A glutamate on a helix of the target, the DprA winged helix domain-containing protein from Chthoniobacter, sat where both chains of an antibody Fv could reach it. The structures here were computed, so every effect on binding is a prediction rather than a measurement.

Target: MTMDAHPKIPWPGTYLGRLQAVTLELRNCGAQASVEMLMERFSGVTPEQVEATLAALVLFGRVDKKGDLFVVTGKE

Starting Fv: VH: EVQLVESGGGLVQPKGSLKLSCAASGFTFDDYNMNWVRQAPGKGLEWVARITSKILLGATYYADSVKDRFTISRDDSQSMLYLQMNNLKTEDTAMYYCVRSKDEDPDEPDDYYFAYWGQGTLVTVSA VL: DIQMTQSTSSLSASLGDRVTISCRASQDISNYLNWYQQKPDGTVKVLIYYASKLASGVPSRFSGSGSGTDYSLTISNLEQEDIATYFCQQGNSVTYTFGGGTKLEIK

Co-folded model of the target and the binder:
Amino acid sequence: MTMDAHPKIPWPGTYLGRLQAVTLELRNCGAQASVEMLMERFSGVTPEQVEATLAALVLFGRVDKKGDLFVVTGKE
Amino acid sequence: EVQLVESGGGLVQPKGSLKLSCAASGFTFDDYNMNWVRQAPGKGLEWVARITSKILLGATYYADSVKDRFTISRDDSQSMLYLQMNNLKTEDTAMYYCVRSKDEDPDEPDDYYFAYWGQGTLVTVSA
Amino acid sequence: DIQMTQSTSSLSASLGDRVTISCRASQDISNYLNWYQQKPDGTVKVLIYYASKLASGVPSRFSGSGSGTDYSLTISNLEQEDIATYFCQQGNSVTYTFGGGTKLEIK
């Protein structure tokens, strides 16, 4: 019996692409994730880059920070 | 000129507690991620903890060796970084450095490194 | 945690020599690898960041190379001031780690 691993997603090269990709992966993780969980979903990325993208999503009202977790608000 | 001055080190017994402080000056403190790095006598460098800038929401991260025992915090109004150390062990004996990363520019992601180091404060955990 | 290994803990070289210090990560760190110099008085400065980029004010006789899991720092034309311990450090995870260090002595 083999266990499938999720292939890592290349970190997008554009700012807008990063916002979109992180939003999608948050939804794929059950609408919430930590920075550490997101680091496991992407390749070619630093924690600082994930943190910056999440902070932008919080500023735009698409994500709320709840302790160590970032939670999709469900609004547009 | 960036200056980082640690204090609060000393001799403490195992299972004791100690709180380190770092006074920062010469930059807008709340714009930067801050770290603690330690070095045991005659040993290498070990990253201990990180707290992100105000704009990155003050997130905290810890090395596994100190998780649940140490707490990093900051007071941006006083430009102070702290490390609360509880349940200390002999392996926590080290020089503790306050460290600031280089400029926090999310459009320049490849220059995240430890740019400014304080002189350190010595913590000795001995029976 | 990502383990960082510097297999050589110390080395001796002569003035004017070229030396190479190796660093290996336990997994791919995508060039998020920095090199630091710690002088005998304990002061630390960055030399190389992102595997191969020279930090401001660092002499060009320092260079970095490598990718994936294997990285190197090269010092050309060794000078007396290069007596120091050199550390690699990865920045590809939420928990940063340093290599064990390589102490350079000039004979």
């Amino acid at each position: 019996m083999t266990m499938d691993a999720h292939p890592k997603i290349p970190w997008p090269g554009t700012y807008l692409g990063r916002l979109q990709a992180v939003t999608l992966e948050l939804r794929n993780c059950g609408a919430q994730a930590s920075v550490e969980m997101l680091m496991e979903r992407f390749s070619g990325v630093t924690p600082e880059q994930v943190e910056a993208t999440l902070a932008a999503l919080v500023l735009f009202g698409r994500v709320d920070k709840k302790g160590d977790l970032f939670v999709v608000t469900g609004k547009e | 000129e960036v200056q980082l001055v640690e204090s609060g080190g000393g001799l403490v017994q195992p299972k004791g507690s100690l709180k380190l402080s770092c006074a920062a000056s010469g930059f807008t403190f709340d714009d930067y991620n801050m770290n603690w790095v330690r070095q045991a006598p005659g040993k290498g460098l070990e990253w201990v903890a990180r707290i992100t800038s105000k704009i990155l929401l003050g997130a905290t991260y810890y090395a596994d060796s100190v998780k649940d025992r140490f707490t990093i915090s900051r007071d941006d109004s006083q430009s102070m970084l702290y490390l609360q150390m509880n349940n200390l062990k002999t392996e926590d004996t080290a020089m503790y450095y306050c460290v600031r990363s280089k400029d926090e520019d999310p459009d320049e992601p490849d220059d995240y490194y430890f740019a400014y180091w304080g002189q350190g404060t010595l913590v000795t955990v001995s029976a | 945690d990502i383990q960082m290994t510097q297999s050589t803990s110390s080395l001796s070289a002569s003035l004017g020599d070229r030396v190479t210090i190796s660093c290996r990560a336990s997994q791919d760190i995508s060039n998020y690898l920095n090199w630091y110099q710690q002088k005998p008085d304990g002061t630390v400065k960055v030399l190389i960041y992102y595997a191969s980029k020279l930090a401001s004010g660092v002499p060009s006789r320092f260079s970095g190379s490598g990718s994936g899991t294997d990285y190197s720092l090269t010092i050309s034309n060794l000078e007396q001031e290069d007596i120091a311990t050199y550390f690699c450090q990865q920045g590809n995870s939420v928990t940063y780690t340093f290599g064990g260090g390589t102490k350079l002595e000039i004979k």

Numbering runs sequentially along each chain. Antibody residues are marked heavy or light; the rest are the target's.

That glutamate, Glu48, initially touched heavy Tyr112 and light Tyr96. Two more acids shared the site: Glu51 paired with heavy Arg50, and Glu36 lay against light Val94. Heavy Leu56 and Leu57 covered a nonpolar stretch at the target's Ala52, Ala55 and Val58.

## Candidate 1

Light Y32F removed the hydroxyl from a CDR-L1 tyrosine that lay on the Gly44–Thr46 loop and hydrogen-bonded to the Gly44 backbone. Predicted binding was about the same, so the starting design remained the reference, the best so far. Phenylalanine covered the same loop, suggesting that the hydrogen bond was dispensable.

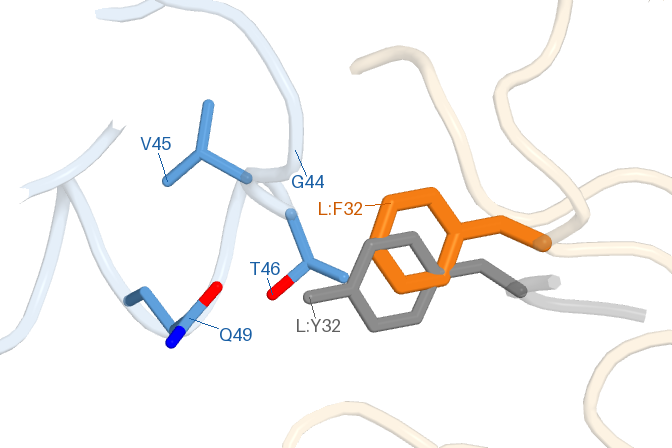
Light Y32F, old side chain gray and new orange, with the target's Gly44, Val45, Thr46 and Gln49 in blue. In every panel, a dashed line is a polar contact in that particular model; the discussion ignores those that don't recur across predictions.

## Candidate 2

Heavy N33F, R50F and Y112F replaced an asparagine grazing Glu48 and Glu51, the arginine paired with Glu51, and the tyrosine against Glu48. This candidate was predicted to bind far worse and was dropped. It could not be placed reliably on the target. Trading a salt bridge for nonpolar rings beside two acids was plausibly costly, though no swap can be blamed alone.

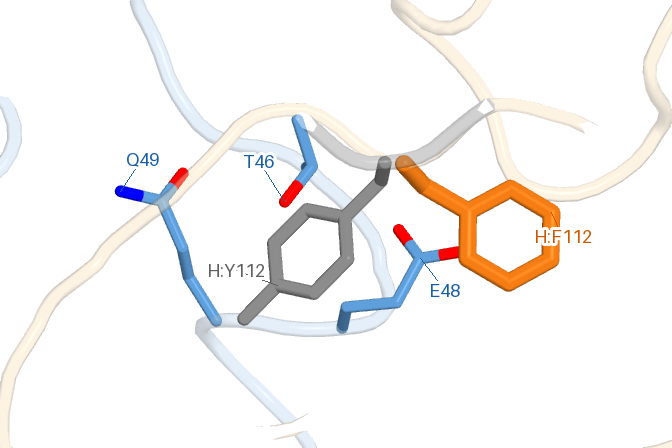
Heavy Y112F, overlaid on the reference pose, near Thr46, Glu48 and Gln49.

## Candidate 3

Light Y32F returned at the target loop, alongside light T95R and Y96R in CDR-L3. Light Thr95 had no stable contact, while light Tyr96 hydrogen-bonded to Glu48. The combination was predicted to bind better and became the reference. Light Arg95 formed a salt bridge with Glu36, and light Arg96 another with Glu48. Since light Y32F alone had changed little, these charge pairs probably supplied the gain.

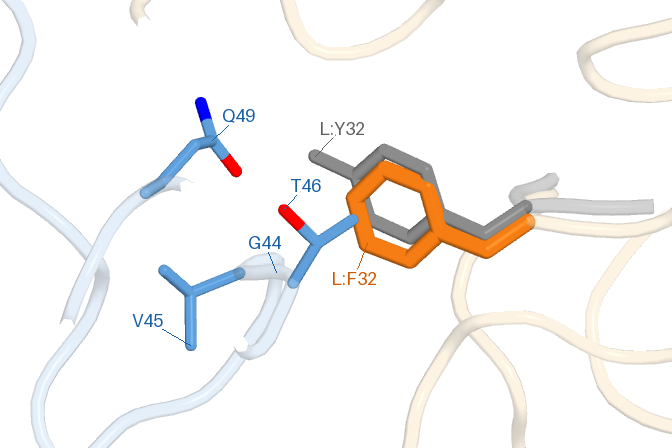
Light Y32F beside Gly44, Val45, Thr46 and Gln49.

## Candidate 4

Light G91Y put a ring on a CDR-L3 glycine that only brushed Thr46 and Pro47. Predicted binding was better, and the swap was kept. The tyrosine rested on Thr46, and light Asn92 gained a hydrogen bond to the Val45 backbone. Filling this space may have settled CDR-L3 against the target loop.

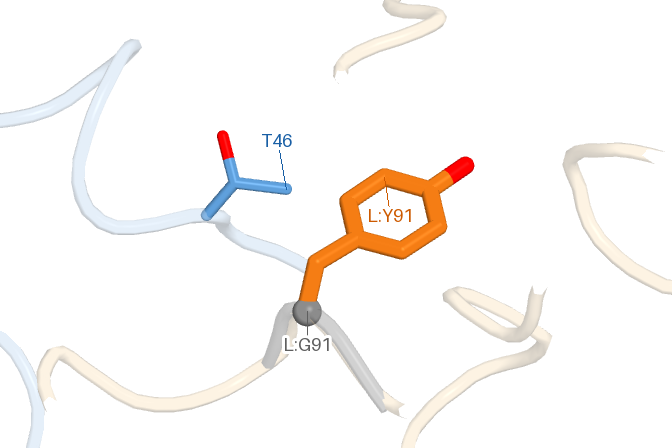
Light G91Y beside Thr46.

## Candidate 5

Light F32R and V94Y changed the ring on Gly44–Thr46 and the valine against Glu36 and Pro47. The pair was predicted to bind far worse, and the reference stood. No dependable pose emerged, so lost loop packing and crowding by the tyrosine were only possible explanations.

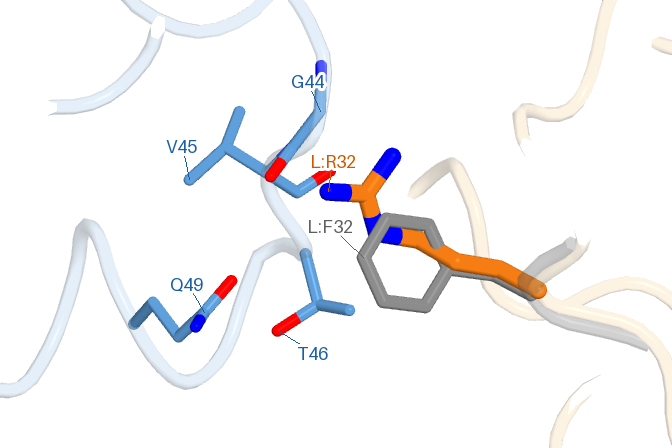
Light F32R, overlaid on the reference pose, near Gly44, Val45, Thr46 and Gln49.

## Candidate 6

Light R95Y exchanged only the arginine paired with Glu36. It was predicted to bind worse and was discarded. Tyrosine still touched Glu36 and hydrogen-bonded to it, which suggested that a neutral donor could not substitute for positive charge.

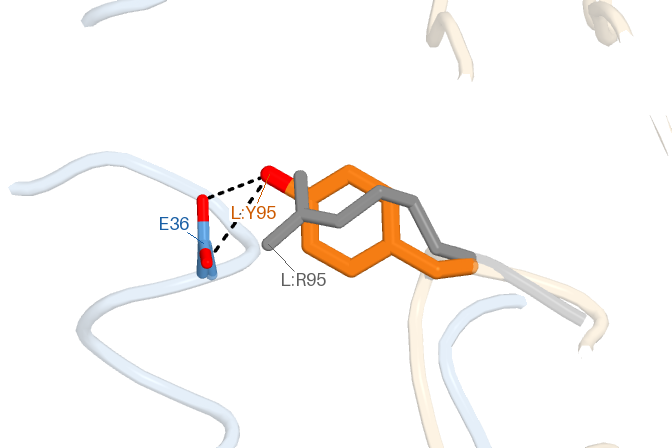
Light R95Y beside Glu36.

## Candidate 7

Heavy A59V enlarged a CDR-H2 alanine that scarcely reached Lys65, while heavy Y112V shrank the CDR-H3 tyrosine then lying on Thr46 and Glu48. Predicted to bind better, this became the reference. Heavy Val59 met Lys65 and Phe70, and heavy Val112 still touched Glu48. Heavy Tyr61 gained contact with Val35, while heavy Leu56 lost contact with Glu51. Added nonpolar packing may have helped, but neither swap was tested alone.

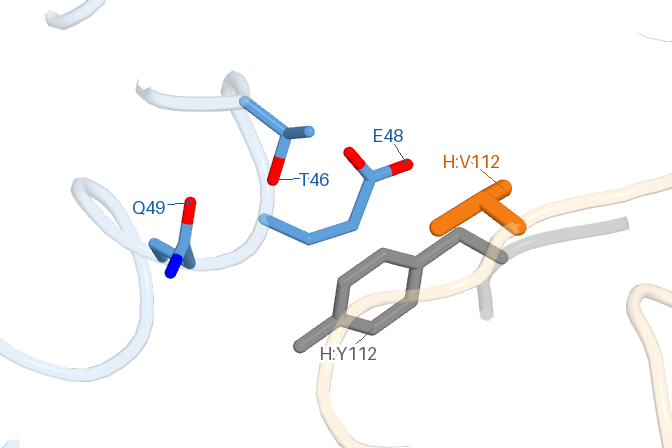
Heavy Y112V near Thr46, Glu48 and Gln49.

## Candidate 8

Heavy D103S, E104L and A115E altered CDR-H3 residues with no lasting target contact. Together they were predicted to bind better and were carried forward. Only heavy Leu104 reached the target, leaning on Glu48. That packing, or the removal of acids near an acidic surface, could account for the gain.

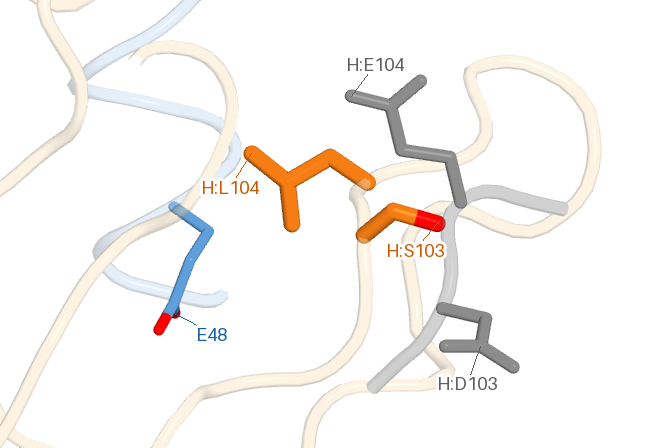
Heavy E104L and D103S with Glu48, the previous binder overlaid on the new pose.

## Candidate 9

Heavy I55A trimmed a CDR-H2 residue that skimmed the target's Ala55, and heavy D111K reversed a CDR-H3 charge with no steady partner. The result was predicted to bind better and took over as the reference. Neither position gained contacts, although heavy Leu56 again touched Glu51. The contacts explained little; a less negative CDR-H3 may have suited the target's glutamates at a distance.

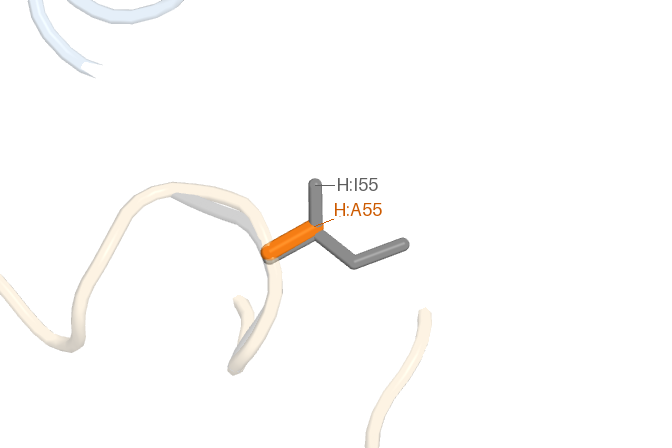
Heavy I55A, with no target residue close enough to draw.

## Candidate 10

Light F32Y, Y91L and S93I changed the ring on the target loop, the tyrosine on Thr46 and a serine grazing Pro47. Predicted binding was worse, and none was kept. Light Tyr32 recovered its hydrogen bond to Gly44, but light Leu91 and Ile93 made only glancing contact. Lost packing on Thr46 seemed the likeliest cause, in keeping with candidate 4.

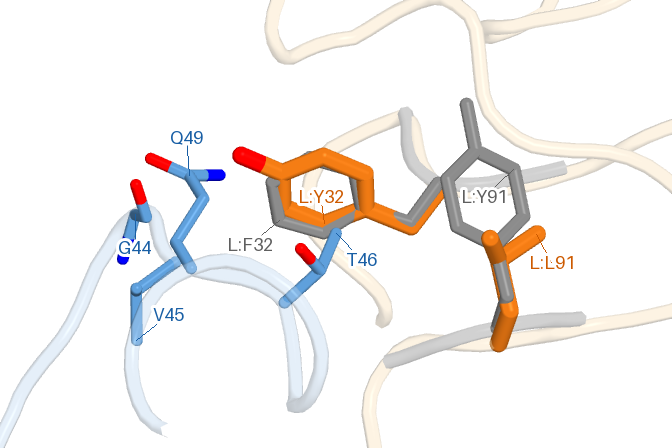
Light F32Y and Y91L near Gly44, Val45, Thr46 and Gln49.

## Candidate 11

Heavy V59R replaced the valine on Lys65 and Phe70, and light R95H the arginine paired with Glu36. This candidate was predicted to bind far worse and was set aside. Heavy Arg59 touched Val35, Asp68 and Phe70 and hydrogen-bonded to the Gly67 and Asp68 backbones, but lay close to positively charged Lys65. The histidine hardly reached Glu36, and heavy Tyr61 left Val35. Repulsion and the missing salt bridge probably outweighed the added contacts.

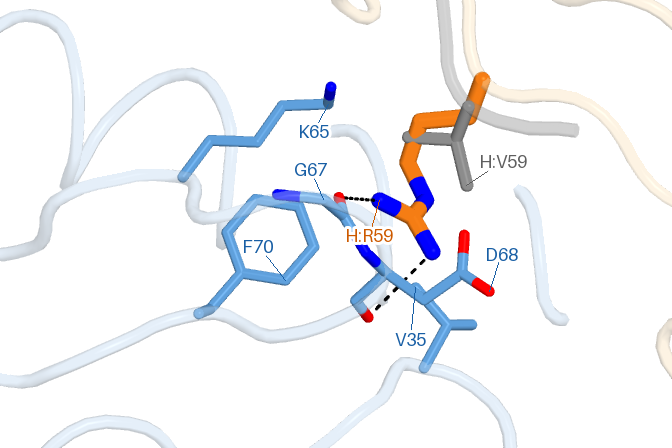
Heavy V59R among Val35, Lys65, Gly67, Asp68 and Phe70.

## Candidate 12

Heavy G58Y, D110E and V112I changed a glycine brushing Lys65, an aspartate without steady contact and the valine on Glu48. Predicted binding hardly moved, so the reference stayed. These positions kept their contact patterns, while heavy Leu57 gained a backbone hydrogen bond to Lys65. However, heavy Arg50 lost its salt bridges to Glu48 and Glu51, and heavy Leu104 left Glu48. The contacts did not explain why those losses cost so little.

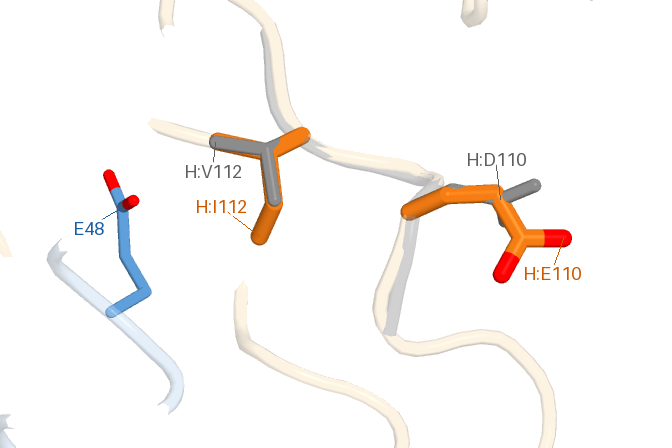
Heavy V112I and D110E, shown with Glu48.

## Candidate 13

Light F32R and R95I removed the ring on Gly44–Thr46 and the charge facing Glu36. The pair was predicted to bind worse and was not retained. Light Arg32 touched only Thr46, and light Ile95 found no stable partner. Light Tyr91 also lost Thr46, and heavy Arg50 its bridge to Glu48. Poorer loop coverage and lost charge pairing may both have contributed.

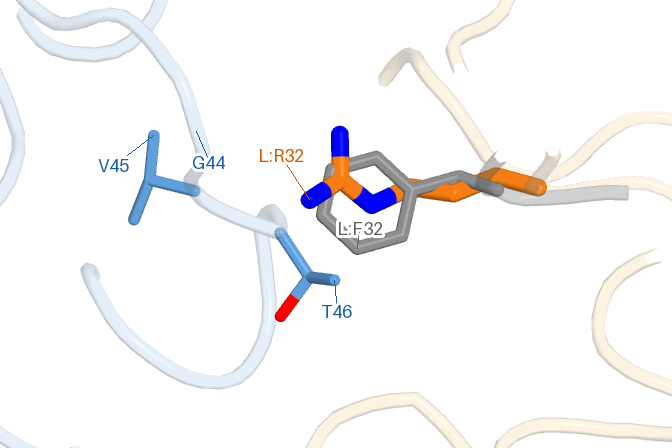
Light F32R beside Gly44, Val45 and Thr46.

## Candidate 14

Heavy L104M exchanged the leucine resting on Glu48. With predicted binding essentially unchanged, the reference kept leucine. Methionine made the same contact, suggesting that either nonpolar side chain could serve.

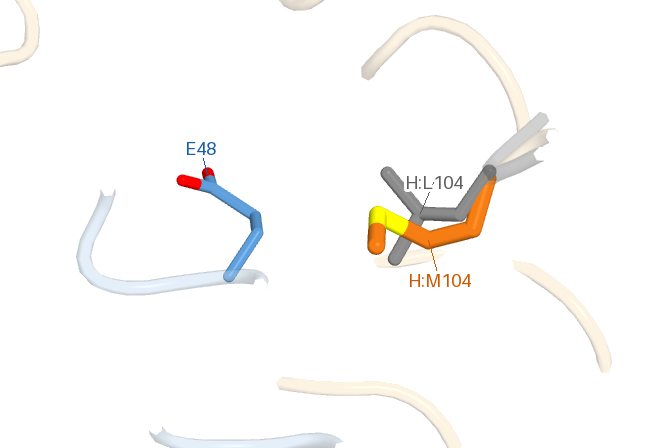
Heavy L104M beside Glu48.

## Candidate 15

Light R95K and R96F replaced the arginines paired with Glu36 and Glu48. Predicted to bind far worse, the candidate was rejected. Its pose was too uncertain to read. Because lysine preserved one charge, the uncharged ring facing Glu48 was the stronger suspect, though neither swap was isolated.

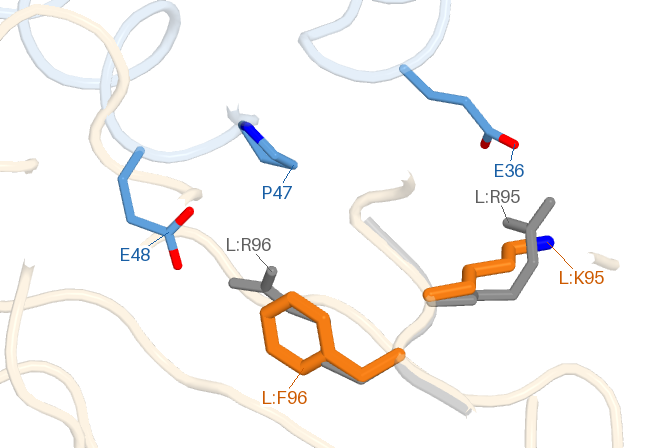
Light R96F and R95K, overlaid on the reference pose, near Glu36, Pro47 and Glu48.

## What the predictions favored

Candidate 9 was the best overall, predicted to bind far better than the start, with a confidently modeled interface. It carried light Y32F, G91Y, T95R and Y96R, and heavy I55A, A59V, D103S, E104L, D111K, Y112V and A115E.

Final Fv: VH: EVQLVESGGGLVQPKGSLKLSCAASGFTFDDYNMNWVRQAPGKGLEWVARITSKALLGVTYYADSVKDRFTISRDDSQSMLYLQMNNLKTEDTAMYYCVRSKSLDPDEPDKVYFEYWGQGTLVTVSA VL: DIQMTQSTSSLSASLGDRVTISCRASQDISNFLNWYQQKPDGTVKVLIYYASKLASGVPSRFSGSGSGTDYSLTISNLEQEDIATYFCQQYNSVRRTFGGGTKLEIK

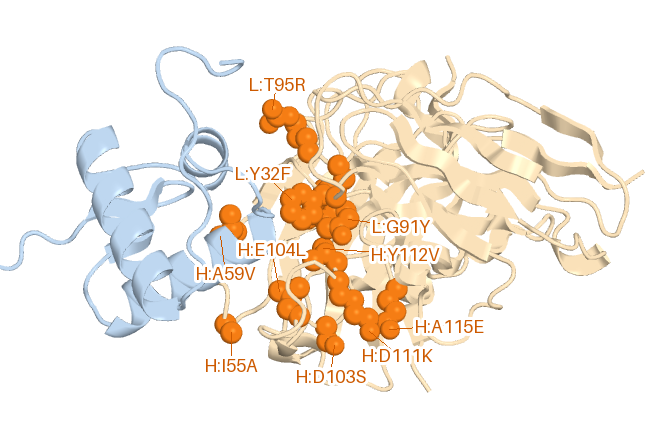
The final complex, target pale blue and binder pale orange, with side chains that differ from the start as orange spheres.

The predictions favored arginines facing the target's acids: light Arg95 at Glu36, light Arg96 at Glu48 and, less certainly, heavy Arg50 at Glu48 and Glu51. The Gly44–Thr46 loop suited aromatic rings, with phenylalanine or tyrosine at light 32 and tyrosine at light 91.

Moderately sized nonpolar side chains supplied much of the remaining packing: heavy 104 and 112 against Glu48, heavy Leu56 and Leu57 along the helix, heavy Val59 on Lys65 and Phe70, and light Val94 on Glu36 and Pro47. Heavy Tyr61 added a hydrogen bond to Glu51. The changes to avoid, mostly judged in combination, were replacing those arginines with neutral residues, removing the rings from the target loop, and placing positive charge beside Lys65.